Engineer: The target is a bacterial nucleotidyltransferase domain-containing protein: MKQLLHEKWLYNKFEMAAIKVPTIDKRKRIPQKAIDQVVQQIVEKFKPQKIILFGSYARGDFRRESDLDILVVMDTPLREIDQSLEIYRHLNVMFGLDLVVYTPEHLQERFDTQDWFVRDILKEGKVLYDAKTAKDRLATPVKRKSRFPKL

The starting nanobody, numbered sequentially along its chain, is: QVQLVESGGGLVQAGDSLRLACAASGITLSIFSIGWFRQAPGKEREYIARIGRDGGSTYYADSVKGRYTISRDNAKNTAYLQMNSLKPEDTANYYCAANLNNLRSFKEEDFGYWGQGTQVTVSS

Computed backbone of the complex, before any changes:
């Protein structure tokens, strides 16, 4: 019985911590639920300042085989590519994922030097997470559902 | 712990062919785009070829287009550069490099993992 309780704790840990295996290999797109799970896991583990969707999913012209393209803006003591790899290894995704990490300072520097890649991301991208807005949303109640009691 | 190791360099004659390999350890290469660069003595490093994660998205510099072919074998965790019709001007130290994303920004600075290089010398 004691071993069973210990094993139950292990199962709960894996189920609560892991991204569920999506069934997207037979779909025409990466499901929004899978995207939301990616964002949630990055936010919980790595505490980014922003997560920005870009590329074909942000434009809306994605195809079945299209990768998900995300930019993670965060502070890190690692090189950005090493941080990207650490995040990638943490995620358990069954679809193509392009994950780019920039520190806020480096992102600003590349924007200021007219880097077309960074400028395209910032032009076409859609913010999936913003630490300022998320903090503000937590302080502002989830009263959108309760802004008007049921009729 | 990510390591890229080039091999297959050497001394060859003009007109010969040579195949370089880039073997990866500490990572699964299949999640990376792979680029090849070369640096001749006294010259700046030249970005000469790239292959995306899917193997279908390729780039070649005009200096090598039609003569070089980049490929990858994800089962062997290895990328290749086939070099045909070699010229003395192709003499250089050749480097493979990896970038985690499959994106169209291919500046040298975007490649974060590099091999130590393999020398190719083409005599006339």
């Amino acid at each position: 019985m004691k071993q069973l309780l210990h094993e139950k704790w292990l199962y709960n840990k894996f189920e609560m911590a892991a991204i569920k295996v999506p069934t997207i290999d037979k779909r025409k797109r990466i499901p929004q639920k899978a995207i939301d799970q990616v964002v949630q896991q990055i936010v919980e583990k790595f505490k980014p300042q922003k997560i920005i969707l870009f590329g074909s999913y942000a434009r809306g012209d994605f195809r079945r085989e299209s990768d998900l393209d995300i930019l993670v803006v965060m502070d890190t003591p690692l090189r950005e590519i090493d941080q990207s790899l650490e995040i990638y290894r943490h995620l358990n995704v069954m679809f193509g994922l392009d994950l780019v990490v920039y520190t806020p300072e480096h992102l600003q520097e590349r924007f200021d030097t007219q880097d077309w890649f960074v400028r395209d991301i910032l032009k076409e991208g859609k913010v999936l997470y913003d630490a300022k807005t998320a903090k503000d949303r937590l302080a502002t109640p989830v009263k959108r559902k309760s802004r008007f009691p049921k009729l | 712990q990510v390591q890229l190791v080039e091999s297959g360099g050497g001394l060859v004659q003009a007109g010969d062919s040579l195949r370089l390999a880039c073997a990866a350890s500490g990572i699964t290469l299949s999640i990376f785009s792979i680029g090849w660069f070369r640096q001749a003595p006294g010259k700046e490093r030249e970005y000469i070829a790239r292959i995306g994660r899917d193997g279908g998205s390729t780039y070649y510099a005009d200096s090598v287009k039609g003569r070089y072919t980049i490929s990858r074998d994800n089962a062997k965790n290895t990328a290749y550069l086939q070099m045909n019709s070699l010229k003395p001007e192709d003499t250089a130290n050749y480097y493979c490099a990896a970038n985690l994303n499959n994106l169209r920004s291919f500046k040298e600075e975007d490649f974060g993992y590099w091999g130590q290089g393999t020398q190719v010398t083409v005599s006339s």

Analyst: Every structure and every change in binding discussed here is a computational estimate, not a measurement.

Engineer: The first mutant is R104D, in the binder's CDR3, where the arginine only grazes the target's W116. Would it hurt how this binder sticks?

Analyst: Yes, it's predicted to hurt badly. The mutant has no credible docked position, so the starting design remains the incumbent. That faint contact doesn't explain such a loss, though reversing the charge might disturb the loop.

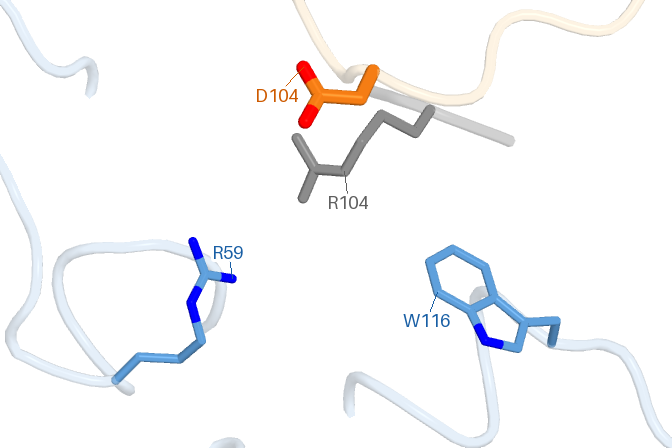
R104D near the target's R59 and W116, with the old side chain gray, the new one orange and target residues blue. These views use one predicted model apiece and draw its polar contacts as dashes; the description keeps to bonds found in a majority of the models.

Engineer: The binder's Y113, also in CDR3, rests against the target's I81 and hydrogen-bonds to D82. With Y113L, would you expect a stronger or weaker binder?

Analyst: Much weaker in the prediction, with no reliable pose. Leucine is hydrophobic but has neither the ring nor the hydroxyl, and this spot may need both.

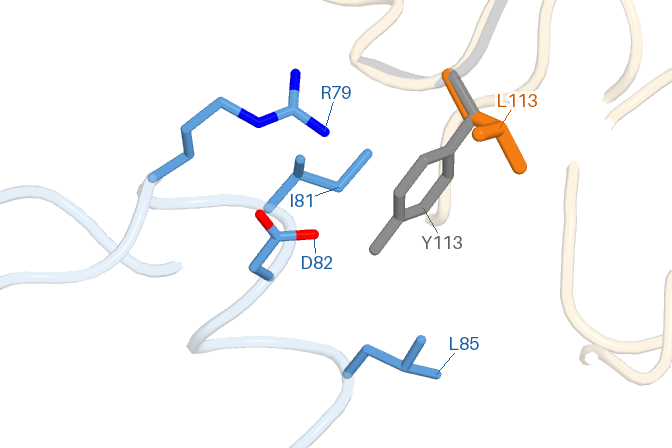
Y113L overlaid on the incumbent, near the target's R79, I81, D82 and L85.

Engineer: How does Y113F look, at that same tyrosine beside the target's I81 and D82?

Analyst: Poor; predicted binding deteriorates, though less than with leucine. Phenylalanine still lies against I81, but the hydrogen bond to D82 is gone. Since only the hydroxyl is removed, that bond probably contributes.

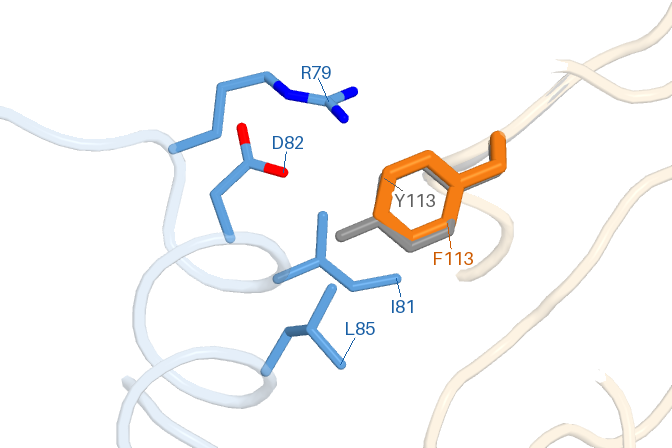
Y113F beside the target's R79, I81, D82 and L85.

Engineer: Take I27F/N99Q/E109K. In CDR1, I27 brushes the target's L85 and R89. In CDR3, N99 skims the target's I81, while E109 forms a salt bridge with the target's R110 and lies near its like-charged D115. What's the effect?

Analyst: Positive, as modelled, and this becomes the incumbent. F27 settles against the target's L85, Q99 makes no lasting contact, and K109 sits near the like-charged R110. The binder's F32 gains packing with I81, and its L100 with I81 and V100. Meanwhile its R53 loses a salt bridge to D67, N102 a backbone hydrogen bond to D98, and L103 its contact with F54. Better hydrophobic packing may outweigh those losses, but no single edit can take the credit.

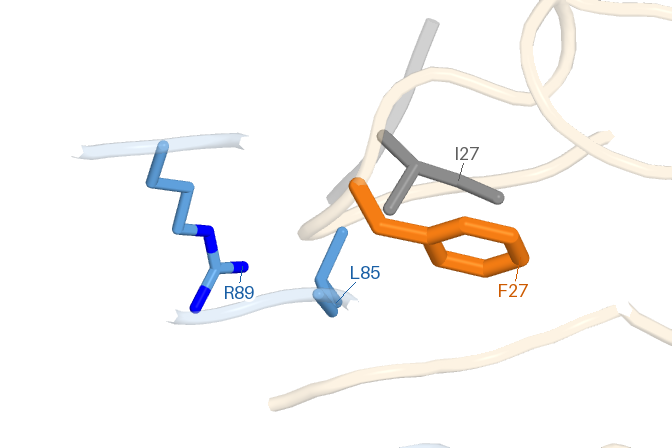
I27F beside the target's L85 and R89.

Engineer: Explain briefly how K109V changes binding, given that the binder's lysine sits close to the target's positive R110.

Analyst: It erodes predicted binding, so K109 stays. Valine hardly reaches R110. The lost contacts with the target's D67, D98 and F54 return, but the binder's F27 leaves L85, and its F32 and L100 leave I81. I infer that this packing matters more than relieving the charge repulsion.

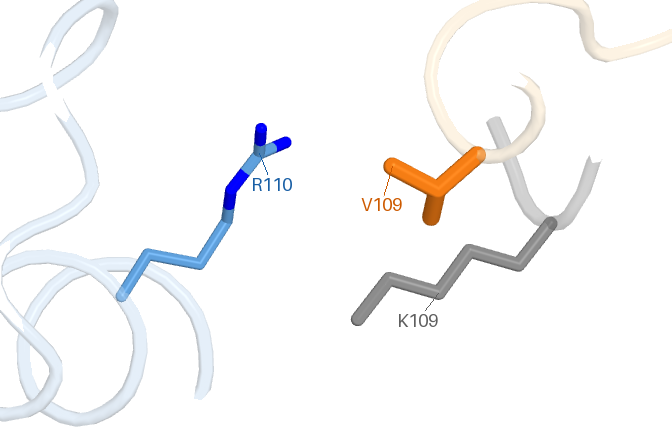
K109V beside the target's R110.

Engineer: The binder's D110, in CDR3, forms a salt bridge with the target's R110. Would D110Q hurt?

Analyst: Yes, it's predicted to hurt severely, leaving no convincing pose. Glutamine is longer and neutral, so either the extra length or the lost charge could be responsible.

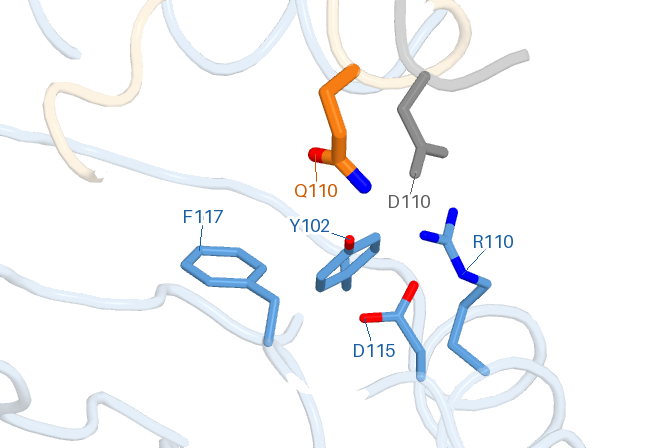
D110Q among the target's Y102, R110, D115 and F117.

Engineer: And D110N, replacing that same partner of the target's R110: stronger or weaker?

Analyst: Far weaker, by the prediction, and again without a dependable pose. Asparagine is nearly the size of aspartate, so the two mutants together point to the negative charge as what matters.

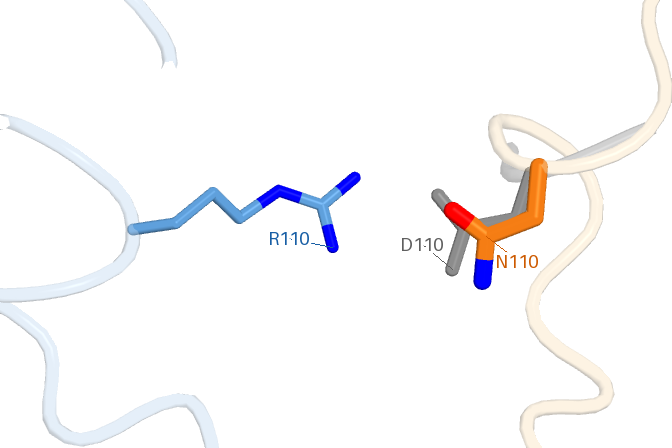
D110N overlaid on the incumbent, near the target's R110.

Engineer: How does R53N/L100I/G112L look? In CDR2, R53 pairs with the target's D98 and hydrogen-bonds to the L97 backbone. In CDR3, L100 nestles among the target's I81, S84, Y88 and V100, and G112 makes a backbone hydrogen bond to its R79.

Analyst: Very poor; computed binding falls sharply, and no trustworthy complex emerges. Losing a charge, branching a packed side chain differently or crowding a glycine position could each do harm, and this mutant can't separate them.

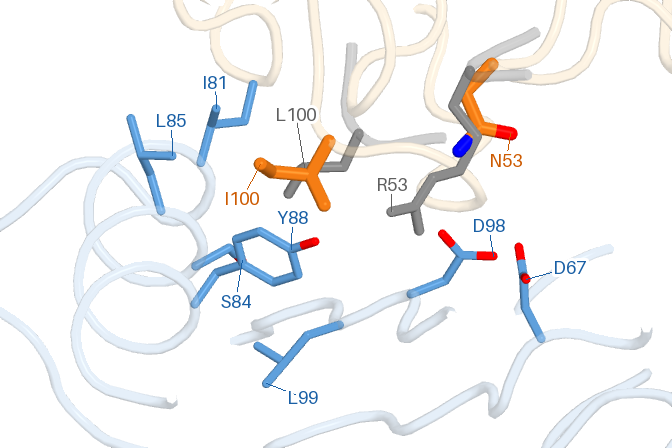
L100I and R53N near the target's D67, I81, S84, L85, Y88 and D98.

Engineer: Consider N102Q/L103Q/Y113W, all in CDR3. N102 lies against the target's F54, D98 and V100 and hydrogen-bonds to the D98 backbone. L103 touches the target's Y102 and F117, and Y113 meets its I81 and D82. What's the effect?

Analyst: Strongly negative in the model, with no settled pose. Q102 may be too long for the backbone bond, Q103 puts a polar group against aromatic rings, and W113 lacks the hydroxyl. Any of these could contribute.

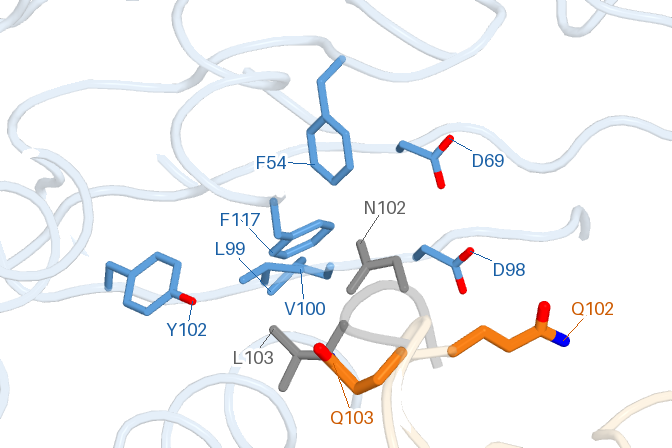
N102Q and L103Q near the target's F54, D98, V100, Y102 and F117.

Engineer: How does R53K alone change binding? The binder's arginine has its salt bridge to the target's D98 and its hydrogen bond to the L97 backbone.

Analyst: It boosts predicted binding, and K53 joins the incumbent. Lysine gives up the L97 bond but forms salt bridges with both D67 and D98, and also packs against D98. Its flexible chain and compact positive tip seem to suit this acidic pair.

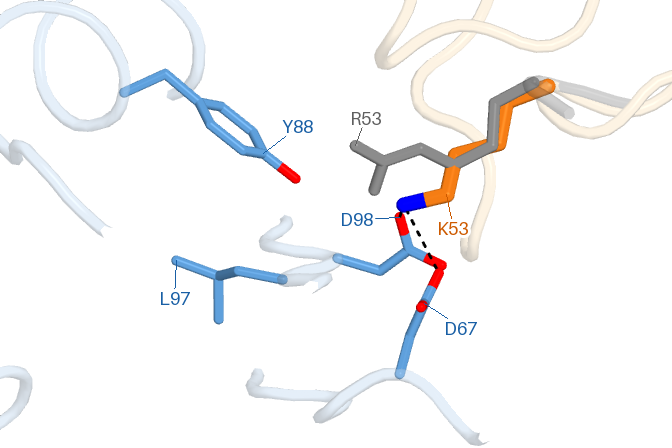
R53K among the target's D67, Y88, L97 and D98.

Engineer: The binder's S30, in CDR1, has no persistent contact with the target. Would S30R hurt?

Analyst: Yes, it's predicted to hurt. The arginine finds no steady partner either, so the contacts don't account for the decline.

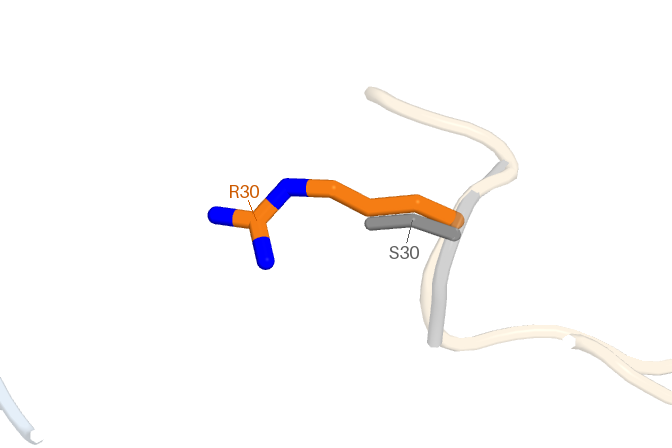
S30R, with no target residue near enough to be drawn.

Engineer: Its CDR1 neighbour, I31, leans on the target's Y88. Would I31P give a stronger or weaker binder?

Analyst: Much weaker, as computed. Proline still touches Y88, so the cause isn't evident from the contacts. It restricts the backbone and removes an amide hydrogen, which might distort the loop.

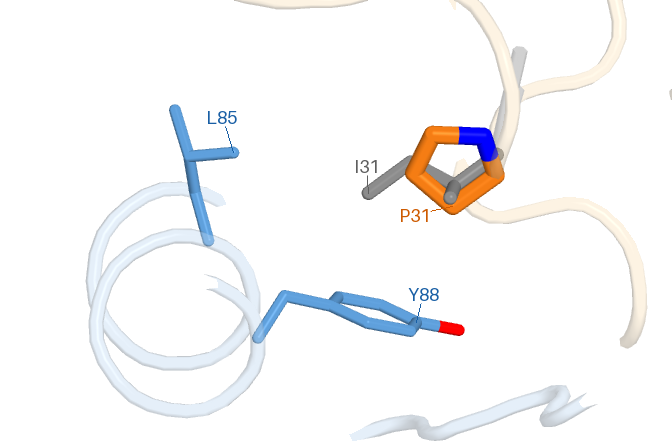
I31P beside the target's L85 and Y88.

Engineer: How does L100W/N102L/G112H look? In CDR3, L100 sits among the target's I81, S84, Y88 and V100. N102 contacts the target's F54, D98 and V100, including the D98 backbone bond, and G112 bonds through its own backbone to the target's R79.

Analyst: Very poor; predicted binding collapses, with no believable placement. Tryptophan and histidine may crowd their sites, and leucine cannot make asparagine's side-chain hydrogen bonds. The individual effects remain unknown.

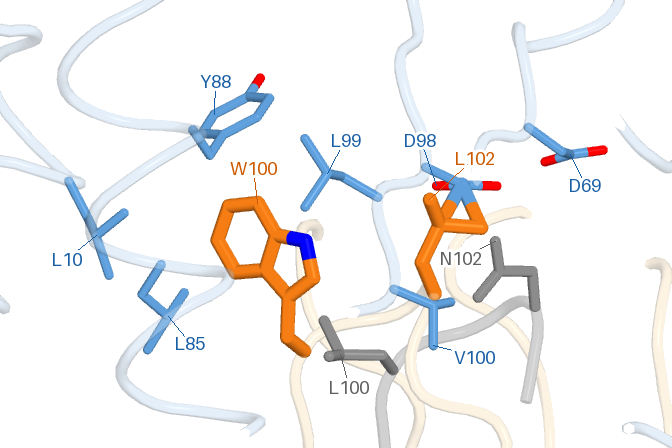
L100W and N102L near the target's D69, L85, Y88, D98 and V100.

Engineer: The binder's K53 bridges the target's D67 and D98 and packs against the latter. What's the effect of K53H?

Analyst: Negative, and the predicted drop is large. Histidine keeps only a hydrogen bond to D67. It is shorter and mostly uncharged at neutral pH, so this site probably wants the reach and positive charge that lysine and arginine share.

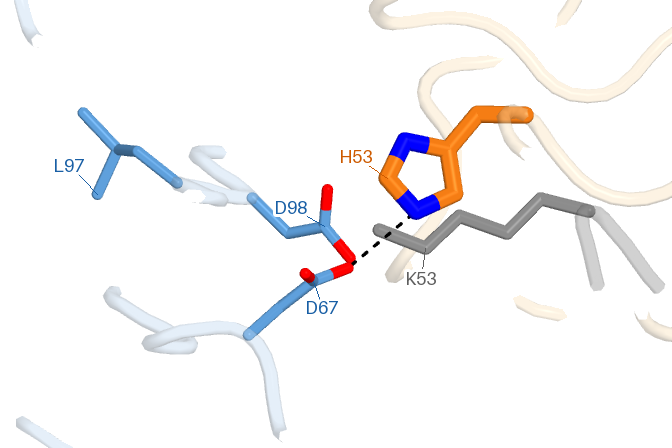
K53H beside the target's D67, L97 and D98.

Engineer: Explain how L103V/R104T/Y113H changes binding. In CDR3, L103 rests on the target's Y102 and F117, and R104 has no steady contact. Y113 packs against the target's I81 and L85 and hydrogen-bonds to D82.

Analyst: It greatly erodes predicted binding, and the nanobody docks differently. V103 now touches the target's L128, T104 its R137, and H113 its K33 and D36. The smaller side chains may no longer anchor the original pose, though I can't single out one edit.

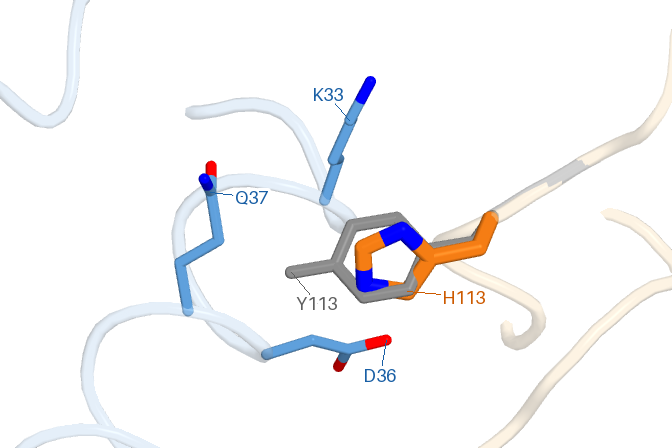
Y113H with the two designs overlaid, near the target's K33, D36 and Q37.

Engineer: The binder's N101, in CDR3, hydrogen-bonds to the target's D98. Would N101Y hurt?

Analyst: Yes, it's predicted to hurt a great deal. Tyrosine packs against D98 without that bond, and the binder's neighbouring N102 loses both its packing on D98 and its bond to that residue's backbone. The bulky ring probably pushes the loop out of position on the target's strand.

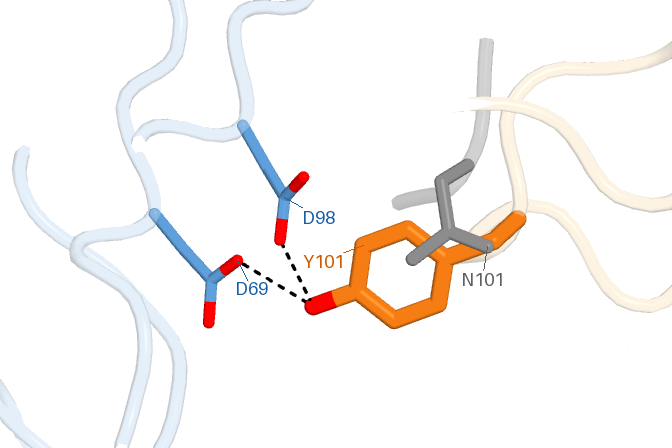
N101Y beside the target's D69 and D98.

Engineer: In CDR1, F32 lies against the target's helical I81 and L85. With F32I, is the binder stronger or weaker?

Analyst: Far weaker in the prediction. Isoleucine holds no stable contact with the target. The binder's Y113 gains packing with D82, but its K53 loses packing with D98, and N101 its hydrogen bond there. Being hydrophobic seems insufficient here without the ring's reach.

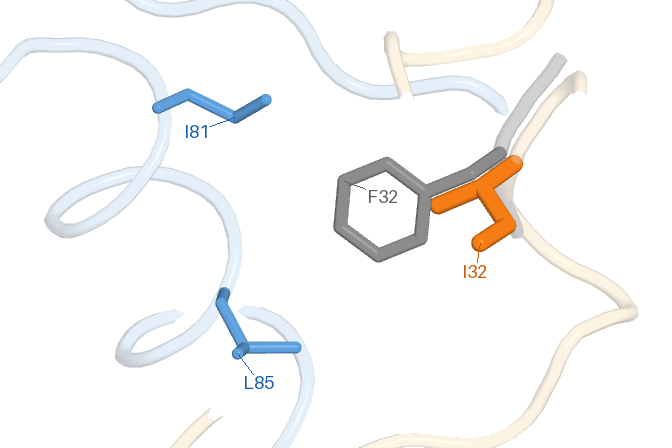
F32I beside the target's I81 and L85.

Engineer: How does N101F/N102D/Y113V look? In CDR3, N101 hydrogen-bonds to the target's D98, while N102 bonds to that residue's backbone and touches F54, D98 and V100. Y113 engages the target's I81, L85 and D82.

Analyst: Very poor; modelled binding drops steeply, and no pose is well supported. F101 cannot form the side-chain hydrogen bond, D102 would bring a negative charge near the target's D98, and V113 has no ring or hydroxyl. All are plausible causes, but none is isolated.

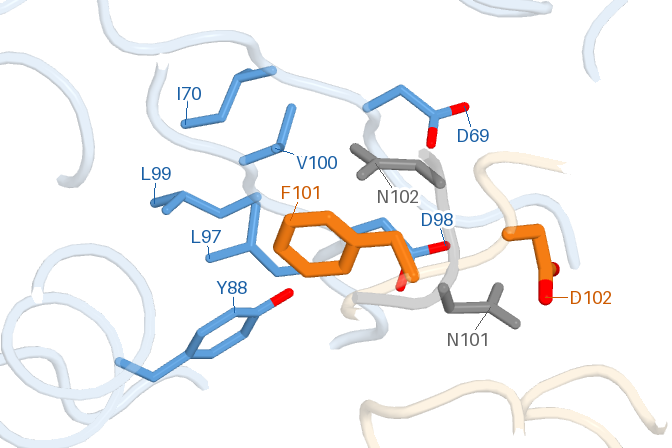
N102D and N101F overlaid on the incumbent, near the target's D69, Y88, L97, D98 and V100.

Engineer: Which design comes out best overall?

Analyst: The one carrying I27F/R53K/N99Q/E109K. It is predicted to bind better than the start, with moderate confidence in its interface. Its sequence is: QVQLVESGGGLVQAGDSLRLACAASGFTLSIFSIGWFRQAPGKEREYIARIGKDGGSTYYADSVKGRYTISRDNAKNTAYLQMNSLKPEDTANYYCAAQLNNLRSFKEKDFGYWGQGTQVTVSS

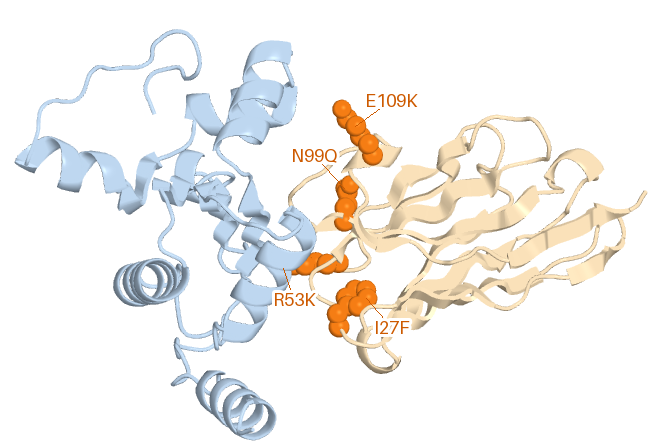
The whole final complex, with the target pale blue, the binder pale orange and the side chains that differ from the start as orange spheres.

Engineer: What does this target want from a binder?

Analyst: The predictions favor hydrophobic cover over the target's helical I81, L85 and Y88, supplied by the binder's F27, I31, F32, L100 and Y113. Single edits support the ring at 32 and both ring and hydroxyl at 113, where tyrosine bonds to the target's D82.

Around the target's D98, they favor a long, positive side chain at binder position 53, with lysine best among those tried and also reaching D67. They favor a small hydrogen-bonding amide at 101, and the binder's D110 supplies a negative charge for the target's R110. The binder's N102 on the target's strand, L103 against the aromatic Y102 and F117, and G112 beside R79 also look worth keeping, though they and L100 change only in combined mutants.

In the binder, the predictions argue against neutralizing 53 or 110, adding a bulky ring at 101, shrinking 32 or 113, and putting proline at 31. Even positions with little contact need care, since R104D, S30R and K109V all lower predicted binding.